# Design review: a minibinder against a predicted bacterial acetyltransferase

The starting design was a 69-residue helical minibinder, set against a predicted acetyltransferase from bacteria (possibly one domain of that protein). Nothing was measured experimentally: all structures and effects on binding are computed predictions.

Target sequence: MNDMLLRAARPYEAAALSELALRSKAHWGYDEAFLERCRAELTLRSDDVTAHRTTVAEIDGHLAGFYSLAGQAPEGELTYLYVEPDHIGSGVGRRLWQHAVDTARALGFERFTLDADPFAEDFYRRMGAVRIGLVPSGSIPGRPLPQLAYRLL

Starting binder: MLTKEEKLFKLMTLFQKLAEKIDDEEELERALRIYLAIAKAIGGRQYEYFKRKGRRDYEIRLRQIREER

Predicted structure:
Amino acid sequence: MNDMLLRAARPYEAAALSELALRSKAHWGYDEAFLERCRAELTLRSDDVTAHRTTVAEIDGHLAGFYSLAGQAPEGELTYLYVEPDHIGSGVGRRLWQHAVDTARALGFERFTLDADPFAEDFYRRMGAVRIGLVPSGSIPGRPLPQLAYRLL
Amino acid sequence: MLTKEEKLFKLMTLFQKLAEKIDDEEELERALRIYLAIAKAIGGRQYEYFKRKGRRDYEIRLRQIREER
């Protein structure tokens, strides 16, 4: 049976989630120099795992993806959402997104924002997020990223 | 004439490039203080976002400096 389990991440999983984020980013064909510049932003700390409400998706006991949702009502930020390459396109991202939306609603958020990798913008738009601007990448100075928002009410 | 959002974007880009070249913690903190003061003077509806992101970029660079020691 191939059931997907969503659960709170454990703080000691920070390193594994960081490596998952790097593998997920690499899936889009970015070269090694680009990925090395991204590493600092894609490195989760154990303290941040709990503070940013990090949730993992497991399939057959293996990490398939995760998200982090930061902030306090009424405003949140989806700081990470990454899917293991072997599971991209299989519904894991949508499942994580829905869990993040349900969590944000339960916490009283009125909206949350996110800075999207250009390759992921279409996914977020299909989930109902809308572009509200452009912001500079934290990894590549001057590179613009779409800034999106999702409104809960 | 640049919008407030375009000014904030350019300001943050400059801060990011400067922070990459700073290897001293006290110099980095001074650079952040200058960035925050200018961001506040620009203002606008994106000010709070850029304040938060500037502090995040500072923290990432600070960790790199400490790990290189």
């Amino acid at each position: 049976m191939n059931d997907m389990l969503l659960r709170a991440a454990r703080p000691y999983e920070a390193a594994a989630l960081s490596e998952l984020a790097l593998r997920s980013k690499a899936h889009w064909g970015y070269d090694e120099a680009f990925l090395e510049r991204c590493r600092a932003e894609l490195t989760l700390r154990s303290d941040d795992v709990t503070a940013h409400r990090t949730t993992v998706a497991e399939i057959d006991g293996h990490l398939a993806g995760f998200y982090s949702l930061a902030g306090q009502a009424p405003e949140g930020e989806l700081t990470y959402l990454y899917v293991e390459p072997d599971h991209i396109g299989s519904g894991v991202g949508r499942r994580l997104w829905q869990h993040a939306v349900d969590t944000a609603r339960a916490l009283g958020f009125e909206r949350f924002t996110l800075d999207a990798d250009p390759f992921a913008e279409d996914f977020y738009r299909r989930m109902g997020a809308v572009r509200i601007g452009l912001v500079p990448s934290g990894s590549i100075p001057g590179r613009p990223l779409p800034q999106l928002a999702y409104r809960l009410l | 004439m640049l919008t407030k959002e375009e000014k904030l974007f350019k300001l943050m880009t400059l801060f990011q490039k400067l922070a990459e070249k700073i290897d001293d913690e006290e110099e980095l903190e001074r650079a952040l203080r200058i960035y925050l003061a200018i961001a506040k003077a620009i203002g606008g509806r994106q000010y709070e976002y850029f304040k938060r992101k500037g502090r995040r970029d500072y923290e990432i660079r600070l960790r790199q400096i400490r790990e290189e020691r």

Binder helix 1, from Phe9 to Glu20, lay along the target's strand and loop running from Leu134 to Pro144. The binder's loop residue Gln46 hydrogen-bonded to target Gln147. On helix 3, Tyr49 and Phe50 covered target Val135, while Arg52 and Lys53 paired with target Glu77 and Asp115. Further along, Ile60 and Arg63 met target Glu41 and Arg45.

Each round altered the incumbent, the best design up to that point, and was compared with it.

## Round 1: binder positions 10 and 17

Changing Lys10 to Ala and Lys17 to Glu in helix 1 strongly disfavored predicted binding. Lys10 had no persistent target contact, whereas Lys17 had rested against target Pro141. The variant could not be placed reliably. Losing lysine's long aliphatic stem beside the proline may have mattered, though the changes were not separated. The starting design remained the incumbent.

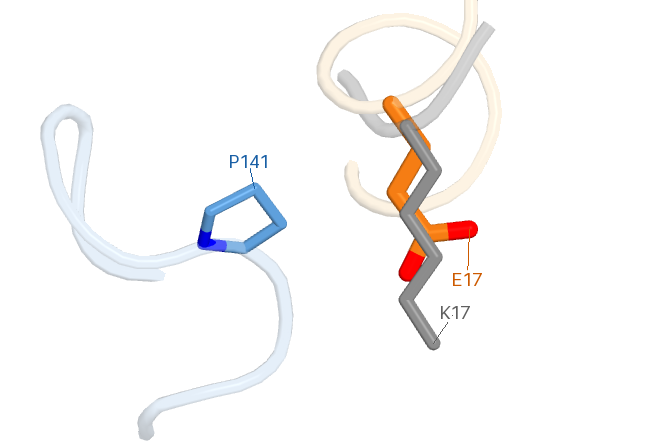
Lys17 to Glu beside target Pro141, with the old side chain gray, the new one orange and target residues blue. Throughout, dashed lines are the polar contacts of just the one model drawn; the description keeps to bonds found in a majority of the models.

## Round 2: binder positions 52 and 57

Per the model, Arg52 to Met with Asp57 to Asn probably left affinity about the same. In helix 3, Met52 only grazed target Glu77, where arginine had formed a salt bridge. Asn57 removed a negative charge near target Glu41 and brushed Gly138. A lost attraction and a relieved repulsion may have cancelled, or neither mattered much. Neither change was kept.

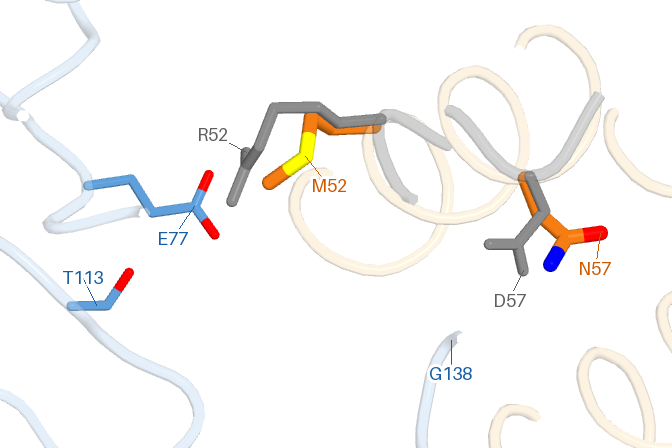
Arg52 to Met and Asp57 to Asn, with target Glu77, Thr113 and Gly138.

## Round 3: binder position 9

The Phe9 to Met change severely compromised predicted affinity. The helix 1 ring had lain across target Leu134, Val135, Pro136, Gly142 and Pro144, and without it no dependable binding arrangement emerged. Methionine is also hydrophobic, so this patch seemed to need a broad, rigid, nonpolar face. Phe9 stayed.

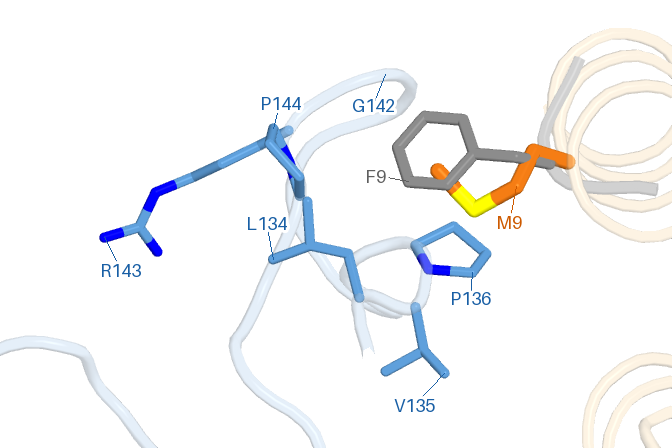
Phe9 to Met among target Leu134 to Pro136 and Gly142 to Pro144.

## Round 4: binder positions 60 and 64

According to the structural model, Ile60 to Val with Gln64 to Asn decreased binding. Both shortened side chains in helix 3. Val60 touched target Ala40 instead of Glu41, and position 64 only skimmed Ala40 before and after. Binder Gln16 gained contact with target Pro136, but the pair was set aside. Reduced reach toward Glu41 was one possible cause.

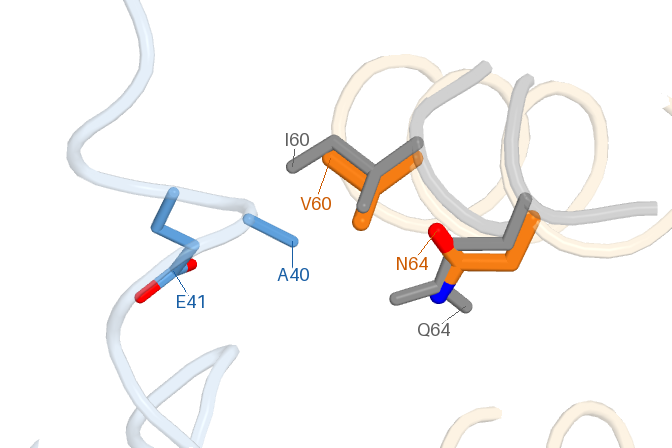
Ile60 to Val and Gln64 to Asn opposite target Ala40 and Glu41.

## Round 5: binder positions 16 and 52

Gln16 to Leu with Arg52 to Asn, both at the interface, heavily disfavored computed binding. Leu16 lay against target Pro136, Gly138 and Pro141 but gave up glutamine's hydrogen bond to the Ser137 backbone. Asn52 lost the bridge to target Glu77 and found no lasting replacement. Round 2 had tolerated losing that bridge, so branched leucine may have fitted poorly, but blame could not be assigned. Both were dropped.

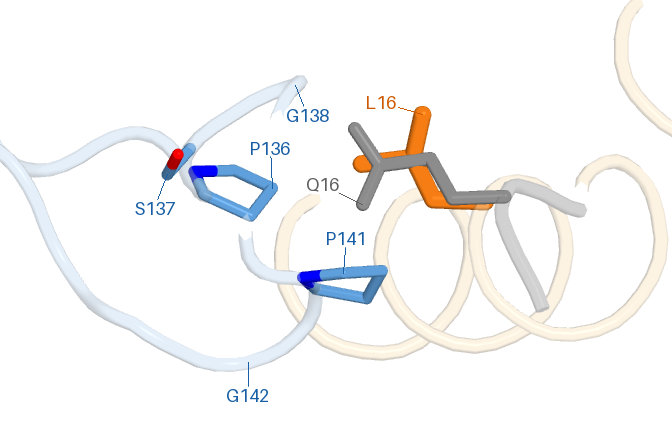
Gln16 to Leu beside target Pro136, Ser137, Gly138, Pro141 and Gly142.

## Round 6: binder positions 13 and 50

Per the model, Thr13 to Pro with Phe50 to Met probably lowered affinity greatly. Thr13 had sat against target Gly142, and Phe50 against Val135 and Pro136. The variant's placement was uncertain. Proline could have distorted helix 1, and methionine removed an aromatic face from helix 3, so either might have been responsible. The incumbent stood.

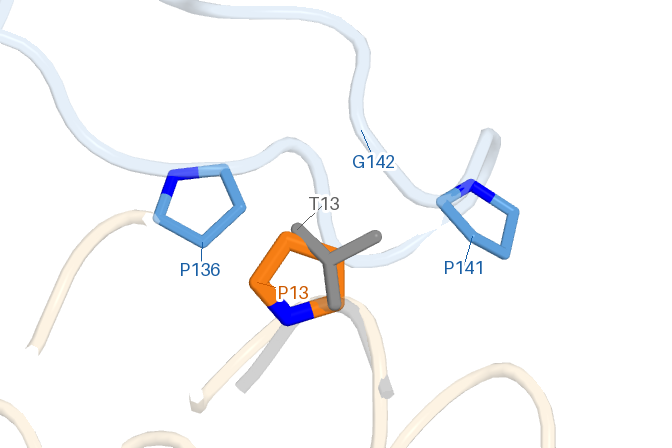
Thr13 to Pro near target Pro136, Pro141 and Gly142, with the variant laid onto the earlier design's pose.

## Round 7: binder positions 56 and 60

The Arg56 to His and Ile60 to Lys changes sharply compromised predicted affinity and were discarded. In helix 3, Arg56 had held no regular target contact, while Ile60 had leaned on target Glu41. No trustworthy complex resulted. Lysine near a glutamate looked chemically reasonable, and the contacts did not explain the loss.

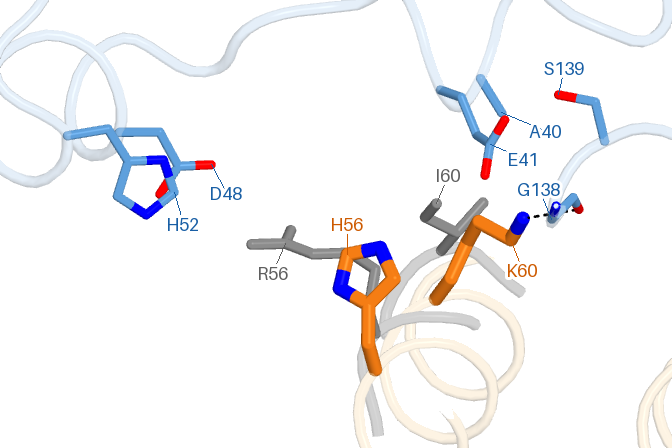
Arg56 to His and Ile60 to Lys, with target Ala40, Glu41, Asp48, His52, Gly138 and Ser139.

## Round 8: binder positions 9 and 45

According to the structural model, Phe9 to His with Arg45 to Val greatly decreased binding. The binder's Arg45, in a loop, had not consistently engaged the target, whereas Phe9 had covered the patch around target Pro136. The model could not settle on a placement. Histidine's smaller, polar ring was the likelier cause, given round 3, although it was not isolated. Neither change carried forward.

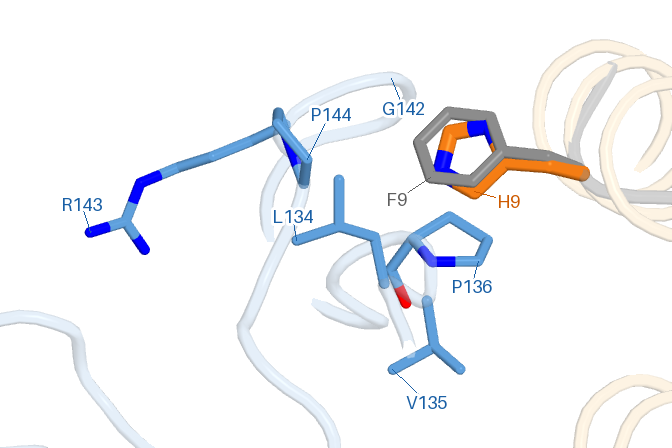
Phe9 to His among target Leu134 to Pro136 and Gly142 to Pro144, with the variant superimposed on the earlier pose.

## Round 9: binder position 13

Changing Thr13 to Gln in the binding face of helix 1 strongly disfavored predicted binding. Threonine had fitted against target Gly142, and the variant had no well-defined bound position. Glycine lets a partner approach the backbone closely, which probably suited a compact side chain better than a long amide. Thr13 was retained.

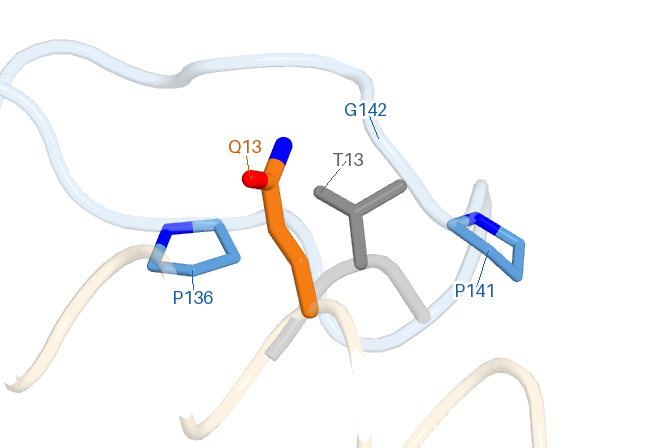
Thr13 to Gln beside target Pro136, Pro141 and Gly142.

## Round 10: binder positions 13 and 60

Per the model, Thr13 to Ser with Ile60 to Ala probably cost a great deal of affinity. Both removed carbon from the interface, opposite target Gly142 and Glu41 respectively, and the docking became unreliable. Small size alone may not have sufficed at position 13, where threonine's methyl group could matter, but Ala60 confounded that reading. The incumbent was unchanged.

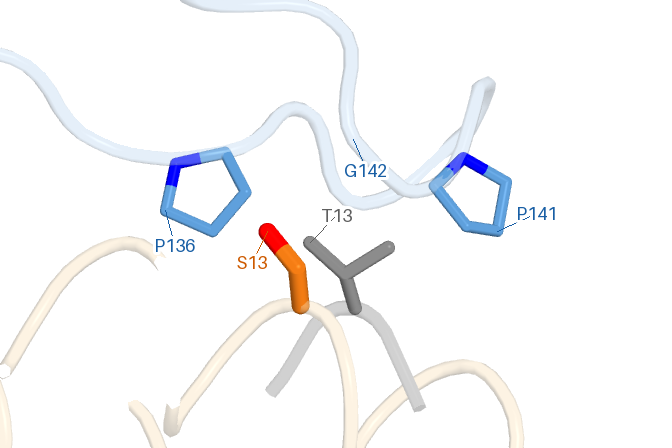
Thr13 to Ser near target Pro136, Pro141 and Gly142.

## Round 11: binder positions 9 and 52

The Phe9 to Gln and Arg52 to His changes badly compromised computed affinity. They removed the ring over target Val135 and Pro136 and the arginine paired with target Glu77, leaving no convincing bound arrangement. A polar amide on that nonpolar patch was the stronger suspect, in line with the earlier replacements of Phe9. Both were rejected.

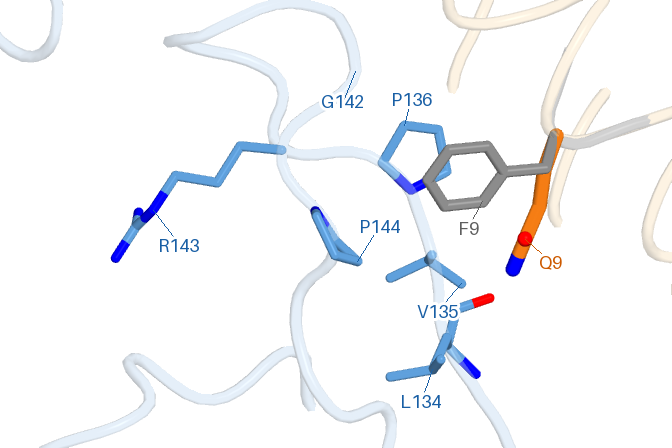
Phe9 to Gln among target Leu134 to Pro136 and Gly142 to Pro144, with the variant overlaid on the earlier pose.

## Round 12: binder position 49

According to the structural model, Tyr49 to Phe decreased binding drastically. This helix 3 tyrosine had hydrogen-bonded to target Asp115 while lying against it, Val135 and Gln147. Removing only the hydroxyl left the complex unresolved, suggesting that the bond to the carboxylate helped anchor the binder. Tyr49 stayed.

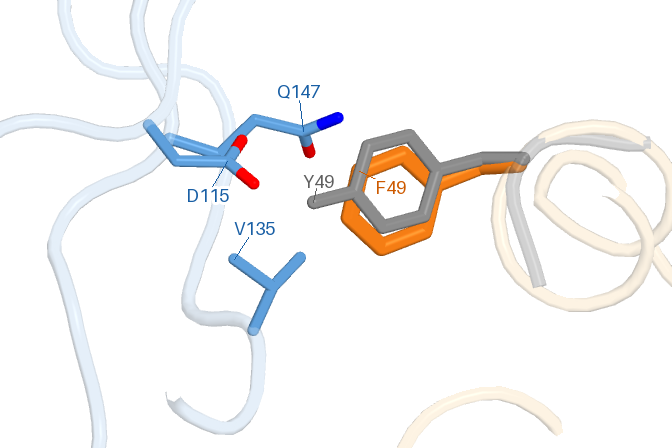
Tyr49 to Phe beside target Asp115, Val135 and Gln147, with the variant laid onto the earlier pose.

## Round 13: binder position 16

Changing Gln16 to Met within the binding face of helix 1 favored predicted binding. Methionine surrendered the hydrogen bond to the target's Ser137 backbone and settled against Gly138 and Pro141. Binder Asp57 no longer sat close to target Glu41, a like charge, and Ile60 lost contact with it too. A long, unbranched, nonpolar chain may have followed the loop better than glutamine or round 5's leucine. This variant became the incumbent.

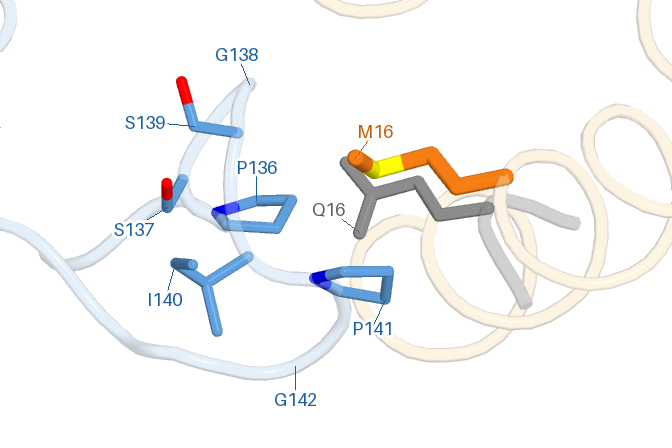
Gln16 to Met along target Pro136 to Gly142.

## Round 14: binder positions 20 and 50

Per the model, Glu20 to Arg with Phe50 to Tyr probably boosted affinity. In the incumbent, Glu20 had only brushed target Pro141. Arg20 lay against that proline and hydrogen-bonded to the Ser139 backbone, despite approaching the positive target Arg37. Tyr50 preserved phenylalanine's contact with target Pro136. The new contacts pointed to arginine's reach, but neither change was tested alone. Both entered the incumbent.

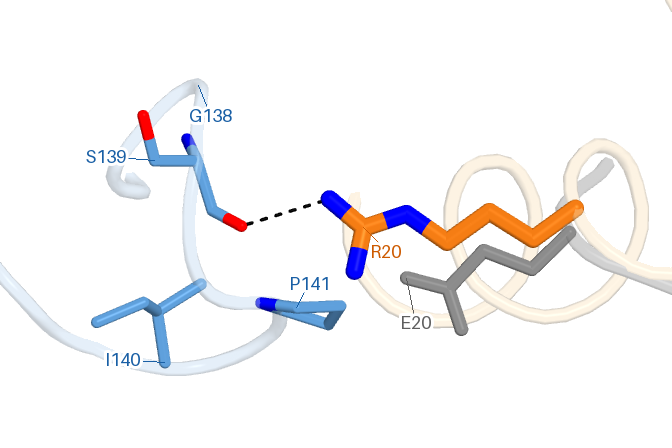
Glu20 to Arg beside target Gly138, Ser139, Ile140 and Pro141.

## Round 15: binder positions 9 and 46

The Phe9 to Arg and Gln46 to Arg changes severely compromised predicted affinity. Phe9 had covered target Val135, Pro136, Gly142 and Pro144, and Gln46 had hydrogen-bonded to target Gln147. The variant could not be positioned with confidence. A charge on the nonpolar patch could have explained this by itself, so little was learned about Arg46. Neither was adopted.

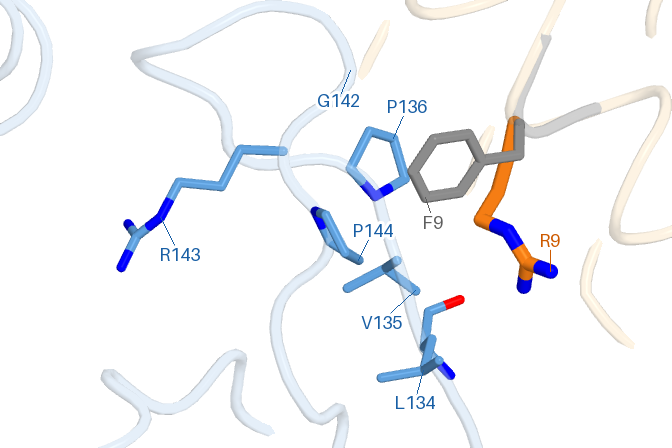
Phe9 to Arg among target Leu134 to Pro136 and Gly142 to Pro144, with the variant superimposed on the earlier pose.

## Round 16: binder positions 46 and 60

According to the structural model, Gln46 to Lys with Ile60 to Arg increased binding. From the loop, Lys46 kept the hydrogen bond to target Gln147 and added one to the Ile132 backbone. Arg60 spanned target Ala40 and Glu41, where isoleucine had by then touched only Ala40.

Neighbors on helix 3 also rearranged. Arg56 left the target's Glu41 backbone and Tyr80 to bridge Glu77, while Lys53 left Glu77 and hydrogen-bonded to the Pro136 backbone. The gain may have come from either change or this reshuffling, and lysine at position 60 had not helped in round 7's pairing. Both changes joined the incumbent.

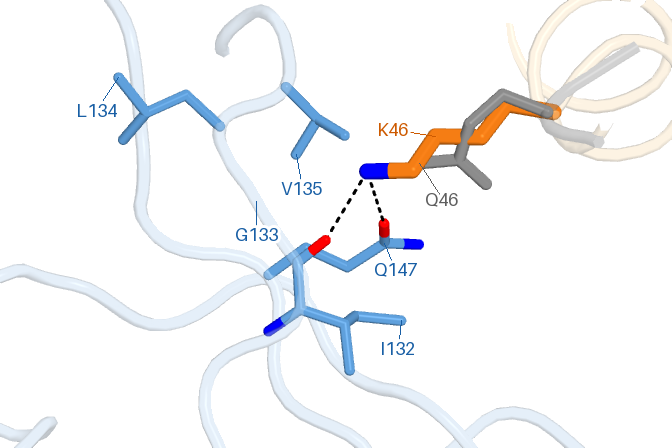
Gln46 to Lys beside target Ile132 to Val135 and Gln147.

## Round 17: binder positions 56 and 60

Arg56 to Asn with Arg60 to Tyr, both in the binding face of helix 3, strongly disfavored computed binding. Asn56 lost the bridge to target Glu77, and Tyr60 touched target Glu41 but no longer Ala40. Binder Lys53 also lost its bond to the target's Pro136 backbone. Stripping positive charge from beside these glutamates plausibly contributed. Both arginines stayed.

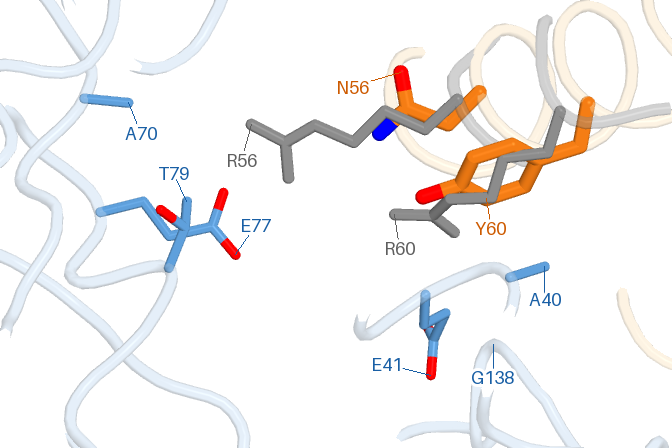
Arg56 to Asn and Arg60 to Tyr, with target Ala40, Glu41, Ala70, Glu77, Thr79 and Gly138.

## Round 18: binder position 16

Per the model, Met16 to Asn probably lowered affinity. The shorter, polar side chain still met target Pro141 but no longer Gly138, and binder Lys53 lost its bond to the target's Pro136 backbone. New contacts from binder Phe9 to target Leu134 and from Arg20 to the Gly138 backbone did not compensate. This again suggested that methionine's nonpolar length suited the loop, and it was kept.

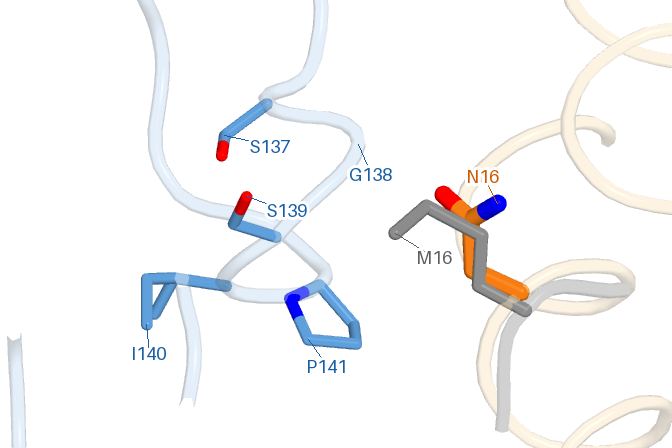
Met16 to Asn along target Ser137 to Pro141.

## Round 19: binder positions 46 and 63

The Lys46 to Tyr and Arg63 to Asp changes greatly compromised predicted affinity. Lys46 had bonded to the target's Ile132 backbone and Gln147, while Arg63 had lain against target Arg45 despite their like charges. No credible placement was found. Aspartate should have complemented Arg45, so the bulky tyrosine or the lost arginine contact may have outweighed that. The incumbent stood.

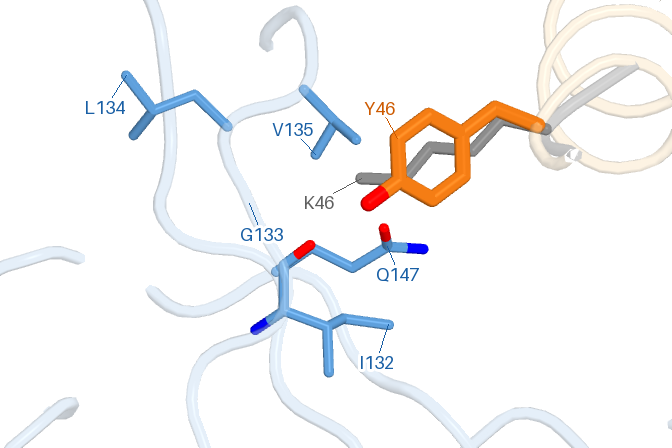
Lys46 to Tyr near target Ile132 to Val135 and Gln147, with the variant overlaid on the earlier pose.

## The final design

The best design came from round 16 and carried Gln16 to Met, Glu20 to Arg, Gln46 to Lys, Phe50 to Tyr and Ile60 to Arg. Its predicted binding was far better than the start's, and its interface was modelled with confidence. In that model, binder Arg20 retained only its contact with target Pro141, Lys53 bridged target Asp115, and Glu67 bridged target Arg45.

Final binder: MLTKEEKLFKLMTLFMKLARKIDDEEELERALRIYLAIAKAIGGRKYEYYKRKGRRDYERRLRQIREER

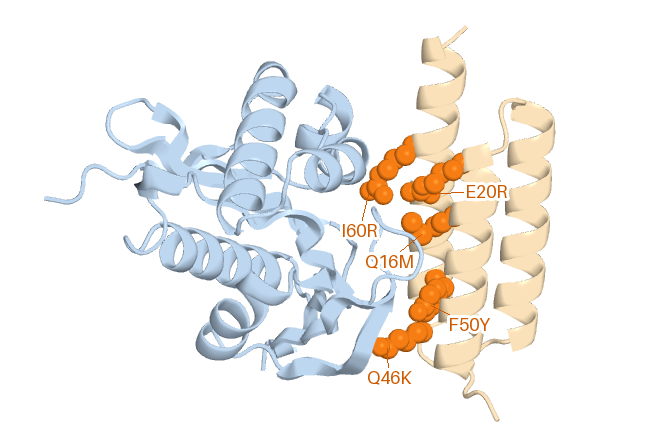
The whole final complex, with the target pale blue, the binder pale orange and the side chains that differ from the start as orange spheres.

## What the predictions favor against this target

The predictions favored close, largely nonpolar cover of the target from Val135 to Pro144. On the binder, that meant phenylalanine at position 9, compact threonine at 13 against target Gly142, and flexible methionine at 16 against Gly138 and Pro141. The long stems of binder Lys17 and Arg20 flanked that proline, while Met12 and an aromatic ring at 50 covered target Pro136.

Around this patch, they favored hydrogen-bond donors and long basic side chains: binder Tyr49 and Lys53 for target Asp115, Lys46 for the Ile132 backbone and Gln147, Arg52 and Arg56 for Glu77, and Arg60 beside Ala40 and Glu41. Support for these was strongest at Tyr49. Lys53 was never varied, and the others changed only in pairs.

The clearest things to avoid were replacing binder Phe9 or Thr13, removing the Tyr49 hydroxyl, and placing a short polar residue at 16. Variants that shortened position 60 or replaced Arg56 also fared worse in the predictions, and adding a complementary charge did not by itself ensure a gain.